# Side-chain changes in a minibinder against a bacterial SEFIR domain-containing protein

Target sequence: MNSKTIRRPKVFISYCWTSPEHEEWVLDLAIRLSEGNGIEVVLDKWDLKEGQDKYAFMESMVTSEEIDRVLIICDSGYQIKADKRTGGVGDETQIITPNVYSDTNQEKFIPIVAERDKEGNAFIPAYVKNRIYIDLSKEETFEENYETLLRNIMKAPKYKKPPLG

Starting binder sequence: NEFDGLSPEEKARLKALNIELDAELARRKEAEKAVLARMRAAGSNSDEMKAAIWESRRIIALYRIAMRMIRSTIRKL

Predicted complex (target, then binder):
């Protein structure tokens, strides 16, 4: 493919509304990706309209060919809700469920560790436990690991074929 | 290593900048609280007030991002 144009990477951020402080952390990440690095970011508080089905919104983002990467923001709330759905039925709309995850191209997902417990353990949902994650939970390594995240995102866009006649 | 070469004066300037940004962040957080209090008192959530809160949160986020980058630069030294 020798197209002259490279489109901006488009990412969806999947996160739990665990606390105002966590929502603030997610907003900071989203703003940095979009305004600092030119990444097109989809976030439910930016893009979900009143009256829209949150589950349908999440599923459409995860399955969309326009979304290059899905960032799974792993915090305590996310792990609890995701693991509850694995072990039984719950009506949870804030997280990617095990079924949606298993039905989607696994290469699309990037687990991001947002916090750790007092013993230093990450809050990683069972269905991504064996995946390589990006750790953004520690101030001393945040910037280095943010660059790793950027490199992964920037490699994601597939160059589209020119339109065929 | 390029970071090993920062002078004490350069480090001091970065630290002073971070302190000033922190002070400005605190002022902007107080201004946002005032807007939120007006919304609550008026019983209003007009599009203009929602836009003002969004813009306030965006600017506050940009300050936090800059301060994190400055701290990271200082710490690597």
């Amino acid at each position: 493919m020798n197209s002259k144009t490279i489109r901006r990477p488009k990412v969806f951020i999947s996160y739990c509304w665990t606390s105002p402080e966590h929502e603030e952390w997610v907003l900071d990440l989203a703003i940095r990706l979009s305004e600092g690095n030119g990444i097109e970011v989809v976030l439910d508080k930016w893009d979900l309209k009143e009256g829209q089905d949150k589950y349908a919104f999440m599923e459409s983002m995860v399955t969309s060919e326009e979304i290059d990467r899905v960032l799974i923001i792993c915090d305590s709330g996310y792990q609890i809700k995701a693991d509850k759905r694995t072990g039984g039925v719950g009506d949870e709309t804030q997280i990617i469920t095990p079924n949606v995850y298993s039905d989607t191209n696994q290469e699309k997902f990037i687990p991001i560790v947002a916090e750790r417990d007092k013993e230093g353990n990450a809050f990683i949902p069972a269905y991504v436990k064996n995946r390589i994650y990006i750790d953004l939970s520690k101030e001393e390594t945040f910037e280095e690991n943010y660059e790793t995240l950027l490199r992964n995102i920037m490699k994601a866009p597939k160059y589209k074929k020119p339109p065929l006649g | 290593n390029e970071f090993d070469g920062l002078s004490p004066e350069e480090k001091a300037r970065l630290k002073a900048l971070n302190i000033e940004l922190d002070a400005e962040l605190a002022r902007r957080k107080e201004a946002e609280k005032a807007v939120l209090a007006r919304m609550r008192a008026a019983g209003s959530n007009s599009d203009e007030m929602k836009a003002a809160i969004w813009e306030s949160r965006r600017i506050i986020a940009l300050y936090r991002i800059a301060m994190r980058m400055i701290r990271s630069t200082i710490r690597k030294l």

The site on this bacterial SEFIR domain-containing protein is largely acidic. One helical stretch presents E24, D28 and E35 alongside L27, I31 and R32, with W46 nearby. A second patch comprises E139 and E140 in a loop and F142 and E143 in a helix.

The 77-residue binder meets both patches with its second helix. At the start, binder W54 rests against target L27 and W46, while binder A61, L62, I65 and M69 cover the surface around target D28, I31 and R32. Binder arginines 58, 64, 68, 71 and 75 run along the same helix. All structures and binding effects described here are computed, and none is measured.

## Trial 1: M69I

Binder M69 lies against target R32 in the starting design. With isoleucine in its place, predicted binding is stronger, and the variant becomes the current lead.

I69 touches the same arginine, so the partners alone do not explain the gain. A shorter, branched hydrophobic side chain may sit against the aliphatic part of R32 with less flexibility to lose than methionine.

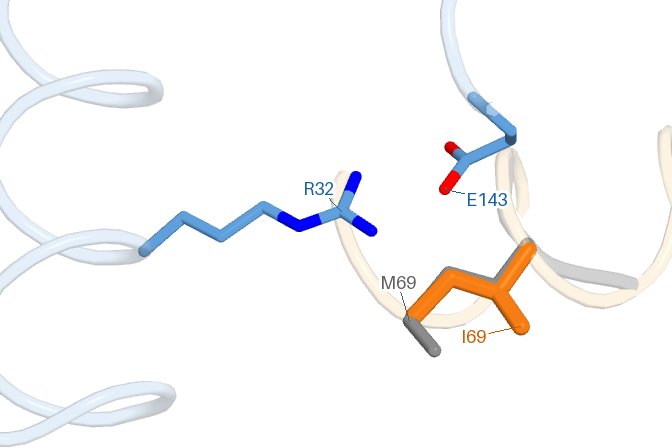
Binder M69I beside target R32 and E143, with the old side chain in gray, the new one in orange and target residues in blue. Throughout, dashed lines are the polar contacts of just the one model drawn; only those that persist from model to model count as bonds in the text.

## Trial 2: W54F/R64Y/I69E/R71N

In the current lead, binder W54 contacts target L27, I31 and W46, and binder I69 contacts target R32. Binder R64 and R71 form salt bridges with target D28 and E139, respectively. Changing all four is strongly disfavored by the calculation, and the lead stands.

The variant has no reliable bound model. Removing two positive charges and adding a negative one plausibly suits this acidic site poorly, though the smaller ring at position 54 could also contribute.

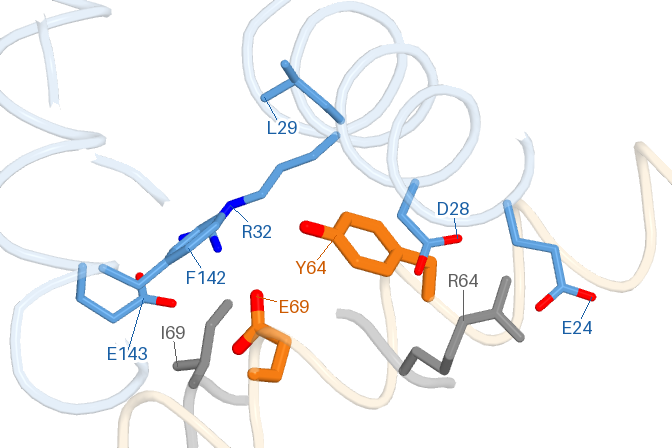
Binder R64Y and I69E, overlaid on the earlier design's pose, near target E24, D28, R32 and F142.

## Trial 3: A61S

The methyl group of binder A61 sits against target D28 and I31. Serine leaves predicted binding essentially unchanged, so the lead keeps alanine.

S61 forms a hydrogen bond to target D28. That bond may only just repay the lost contact with I31 and the cost of taking a hydroxyl group out of water.

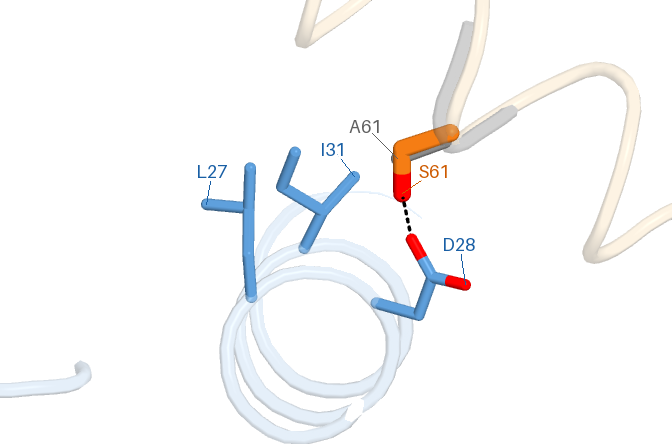
Binder A61S with target L27, D28 and I31.

## Trial 4: R75V

Binder R75 forms a salt bridge with target E139 and leans on E140. Computed binding goes down when it becomes valine, and the mutation is dropped.

V75 makes no lasting contact with the target. It probably lacks both the reach and the charge to engage the acidic loop.

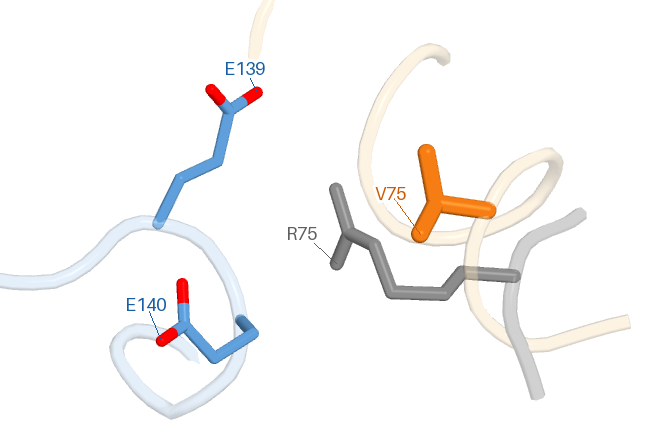
Binder R75V opposite target E139 and E140.

## Trial 5: A61D

Aspartate now replaces binder A61, the neighbor of target D28 and I31. Predicted binding is much weaker, and alanine stays.

No trustworthy pose emerges. A carboxylate here would face that of target D28 and take more room than alanine or serine, so repulsion and crowding are both plausible.

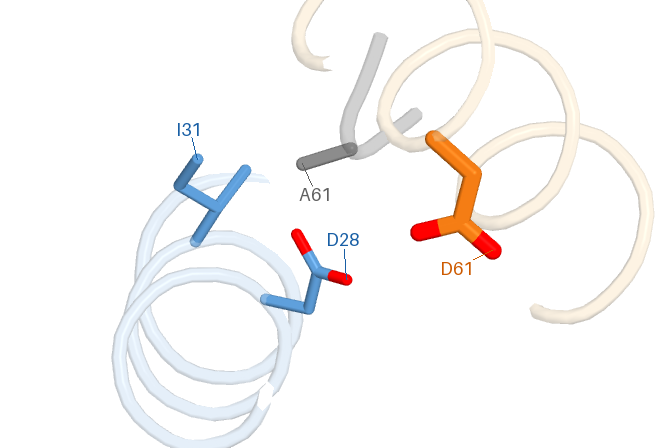
Binder A61D next to target D28 and I31.

## Trial 6: I69N

Binder I69, which rests on target R32, is exchanged for asparagine. The calculation heavily disfavors the change, leaving the lead as it is.

The binder can no longer be placed with confidence. Since both methionine and isoleucine support a complex, the position seems to need a hydrophobic surface, which a polar amide of similar size cannot supply. Asparagine is also a poor helix former.

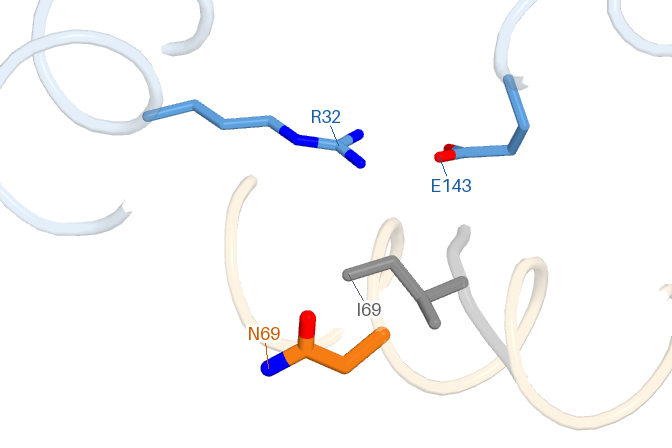
Binder I69N, superimposed on the earlier design's pose, with target R32 and E143.

## Trial 7: R57I/L62I/I65G/R68W

Binder R57 only grazes target L27, binder L62 touches target I31, and binder I65 spans target D28, I31 and R32. In the current lead, binder R68 pairs with target E139 and lies against F142. Computed binding falls sharply with the four mutations, and none is retained.

The bound arrangement becomes uncertain. Glycine would strip away a central side chain and loosen the helix, while tryptophan would replace a salt bridge with bulk, but the trial cannot separate these effects.

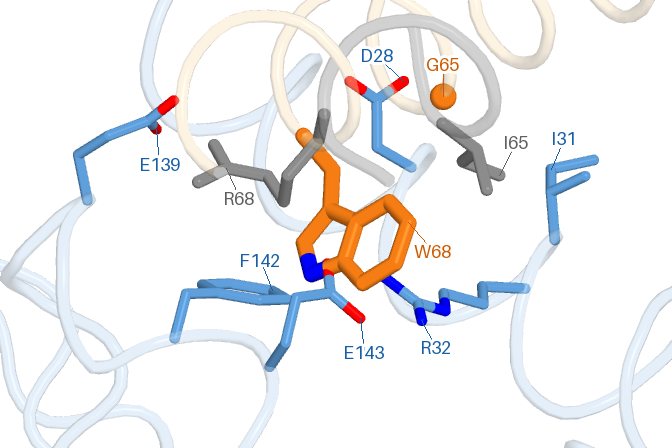
Binder R68W and I65G, placed on the earlier design's pose, among target D28, I31, R32, E139 and F142.

## Trial 8: R58F/L62R/R64Y/I69L

Binder R58 lies across target I31 and forms a salt bridge with E35. Binder L62 also touches target I31, binder R64 pairs with target D28, and binder I69 meets target R32. This combination is strongly disfavored by the calculation and is set aside.

The model yields no dependable complex. Losing two salt bridges while putting a charge against hydrophobic I31 is a likely explanation. The result says little about the conservative I69L on its own.

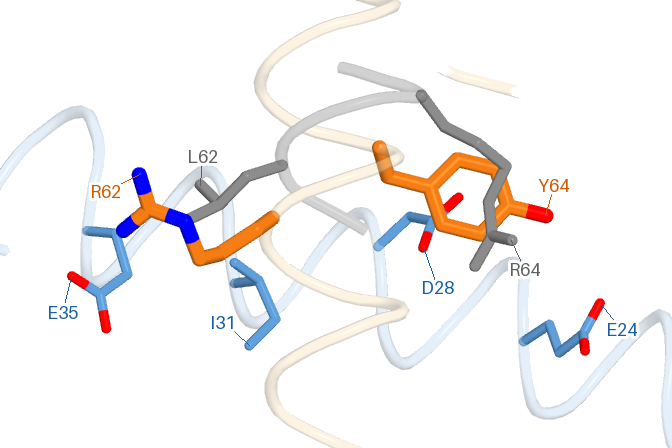
Binder R64Y and L62R, mapped onto the earlier design's pose, facing target E24, D28, I31 and E35.

## Trial 9: R75F

Phenylalanine replaces binder R75, the partner of target E139 and E140. Predicted binding is weaker, so arginine remains.

Like valine, the ring finds no stable contact. With both small and large hydrophobic residues falling short, a flexible, positively charged side chain appears to matter more than bulk.

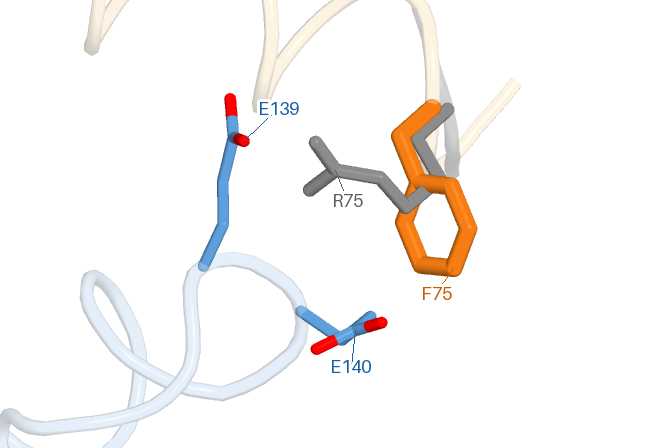
Binder R75F beside target E139 and E140.

## Trial 10: L62F

Binder L62 makes a hydrophobic contact with target I31. Enlarging it to phenylalanine sends computed binding steeply down, and the lead is unchanged.

The calculation does not settle on a pose. Both residues are hydrophobic, which points to shape: the rigid ring may not fit the space that leucine occupies.

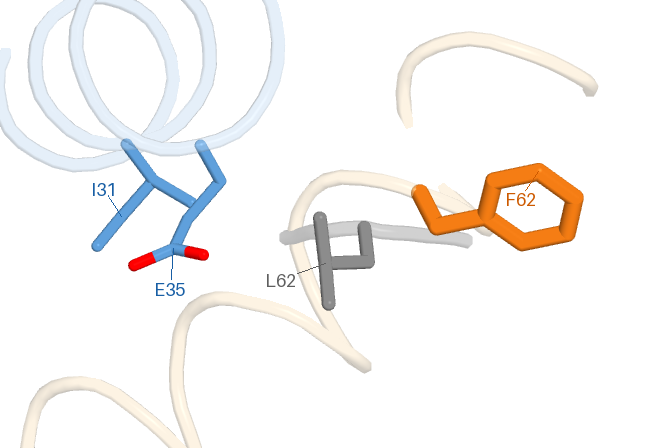
Binder L62F near target I31 and E35.

## Trial 11: N18L/S44D/E55N/A61S

Binder N18 in the first helix, S44 in a loop and E55 in the second helix have no persistent target contacts, whereas binder A61 touches target D28 and I31. Together, the four mutations are favored by the calculation and join M69I in the current lead.

S61 again hydrogen-bonds to target D28, and the other three positions still make no steady contact. Because A61S alone is neutral, the gain presumably involves at least one of the others, perhaps through the binder's own fold. The contacts do not show which.

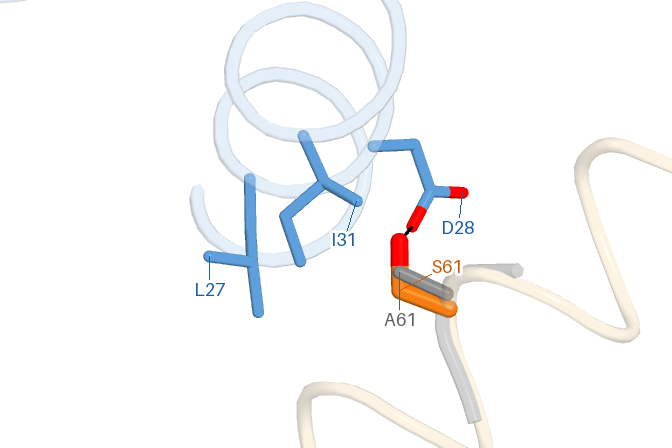
Binder A61S, from the four-mutation variant, with target L27, D28 and I31.

## Trial 12: R68I

In the updated lead, binder R68 lies against target F142. Isoleucine makes predicted binding far weaker and is not adopted.

I68 merely brushes target E143, and the contact with F142 is gone. Arginine's length probably lets it reach the aromatic ring, while its charge suits the surrounding glutamates.

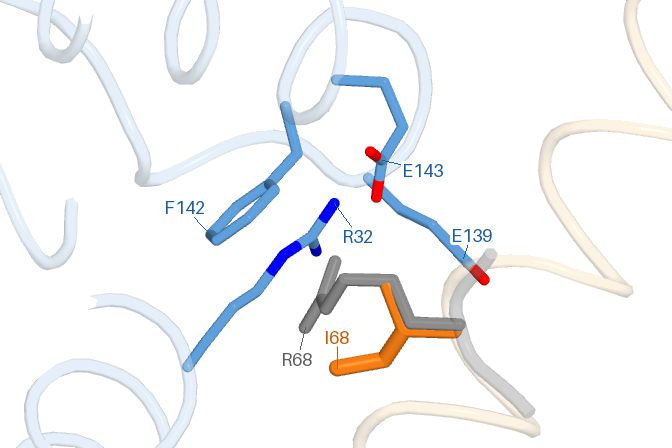
Binder R68I with target R32, E139, F142 and E143.

## Trial 13: R57K

Binder R57 makes only a glancing contact with target L27. With lysine, which keeps the positive charge, computed binding goes up, and the mutation enters the current lead.

K57 has no regular partner on the target. Elsewhere, binder R71 loses its salt bridge with target E139, and binder R75 no longer rests on target E140. These changes offer no clear reason for the improvement.

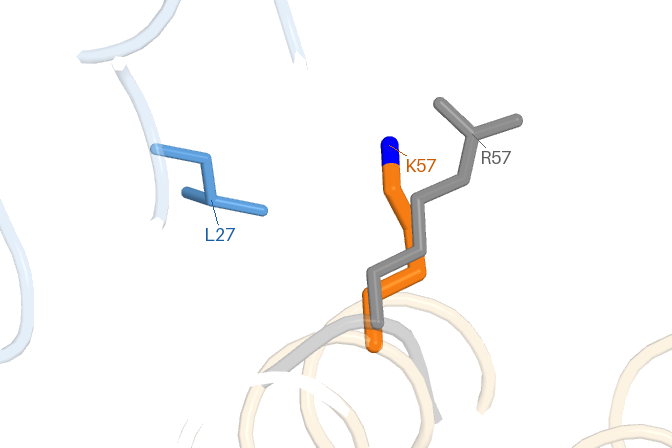
Binder R57K near target L27.

## Trial 14: S61N

Binder S61, hydrogen-bonded to target D28, is changed to asparagine. Predicted binding is much weaker, and serine is kept.

No credible bound structure results, although asparagine can also donate hydrogen bonds. Alanine and serine are accommodated here while aspartate and asparagine are not, suggesting a size limit that applies regardless of charge.

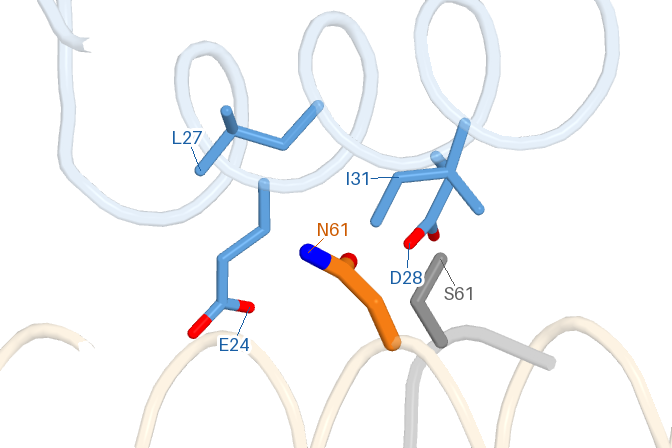
Binder S61N surrounded by target E24, L27, D28 and I31.

## Trial 15: L62G

Glycine removes the side chain with which binder L62 touches target I31. Computed binding drops markedly, so leucine stays.

G62 has no sustained contact with the target and may also destabilize the helix. Taken with L62F, this suggests that the position needs a hydrophobic side chain of about leucine's size.

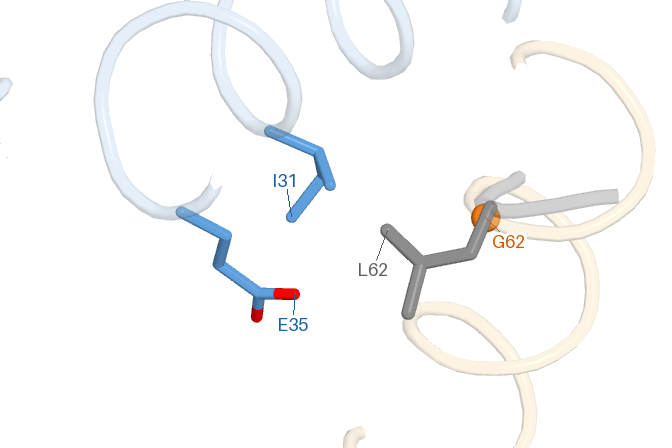
Binder L62G opposite target I31 and E35.

## What the target asks of a binder

The best design is the lead from trial 13, carrying N18L/S44D/E55N/R57K/A61S/M69I. Its interface is modelled with confidence, and its predicted binding is far stronger than that of the starting design.

Its sequence is: NEFDGLSPEEKARLKALLIELDAELARRKEAEKAVLARMRAAGDNSDEMKAAIWNSKRIISLYRIAMRIIRSTIRKL

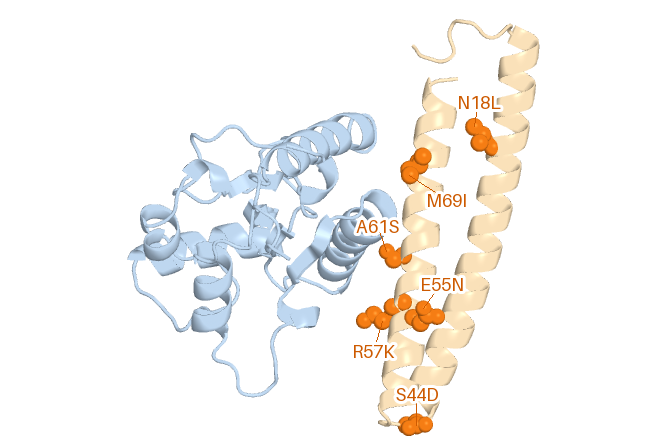
The whole final complex, with the target in pale blue, the binder in pale orange and side chains that differ from the start as orange spheres.

The predictions favor a helix with a closely fitted, mostly hydrophobic center. Binder position 62 suits leucine against target I31, and position 69 suits isoleucine against target R32. Position 61 needs to stay small, as alanine or serine, beside target D28. Binder W54 and I65 complete this surface, covering target L27 and W46 and target D28, I31 and R32, respectively, although neither is tested alone.

Around that center, the predictions favor long, positively charged side chains. Single mutations support binder R68 against target F142 and binder R75, which forms both a salt bridge and a backbone hydrogen bond with target E139. Binder R58 pairs with target E35, and binder R64 with target E24 and D28, but both are changed only in combinations. The salt bridge from binder R71 appears dispensable, and lysine is preferred to arginine at peripheral position 57.

The calculations argue against aspartate or asparagine at binder position 61, phenylalanine or glycine at 62, asparagine at 69, and the hydrophobic replacements tried for the arginines at 68 and 75.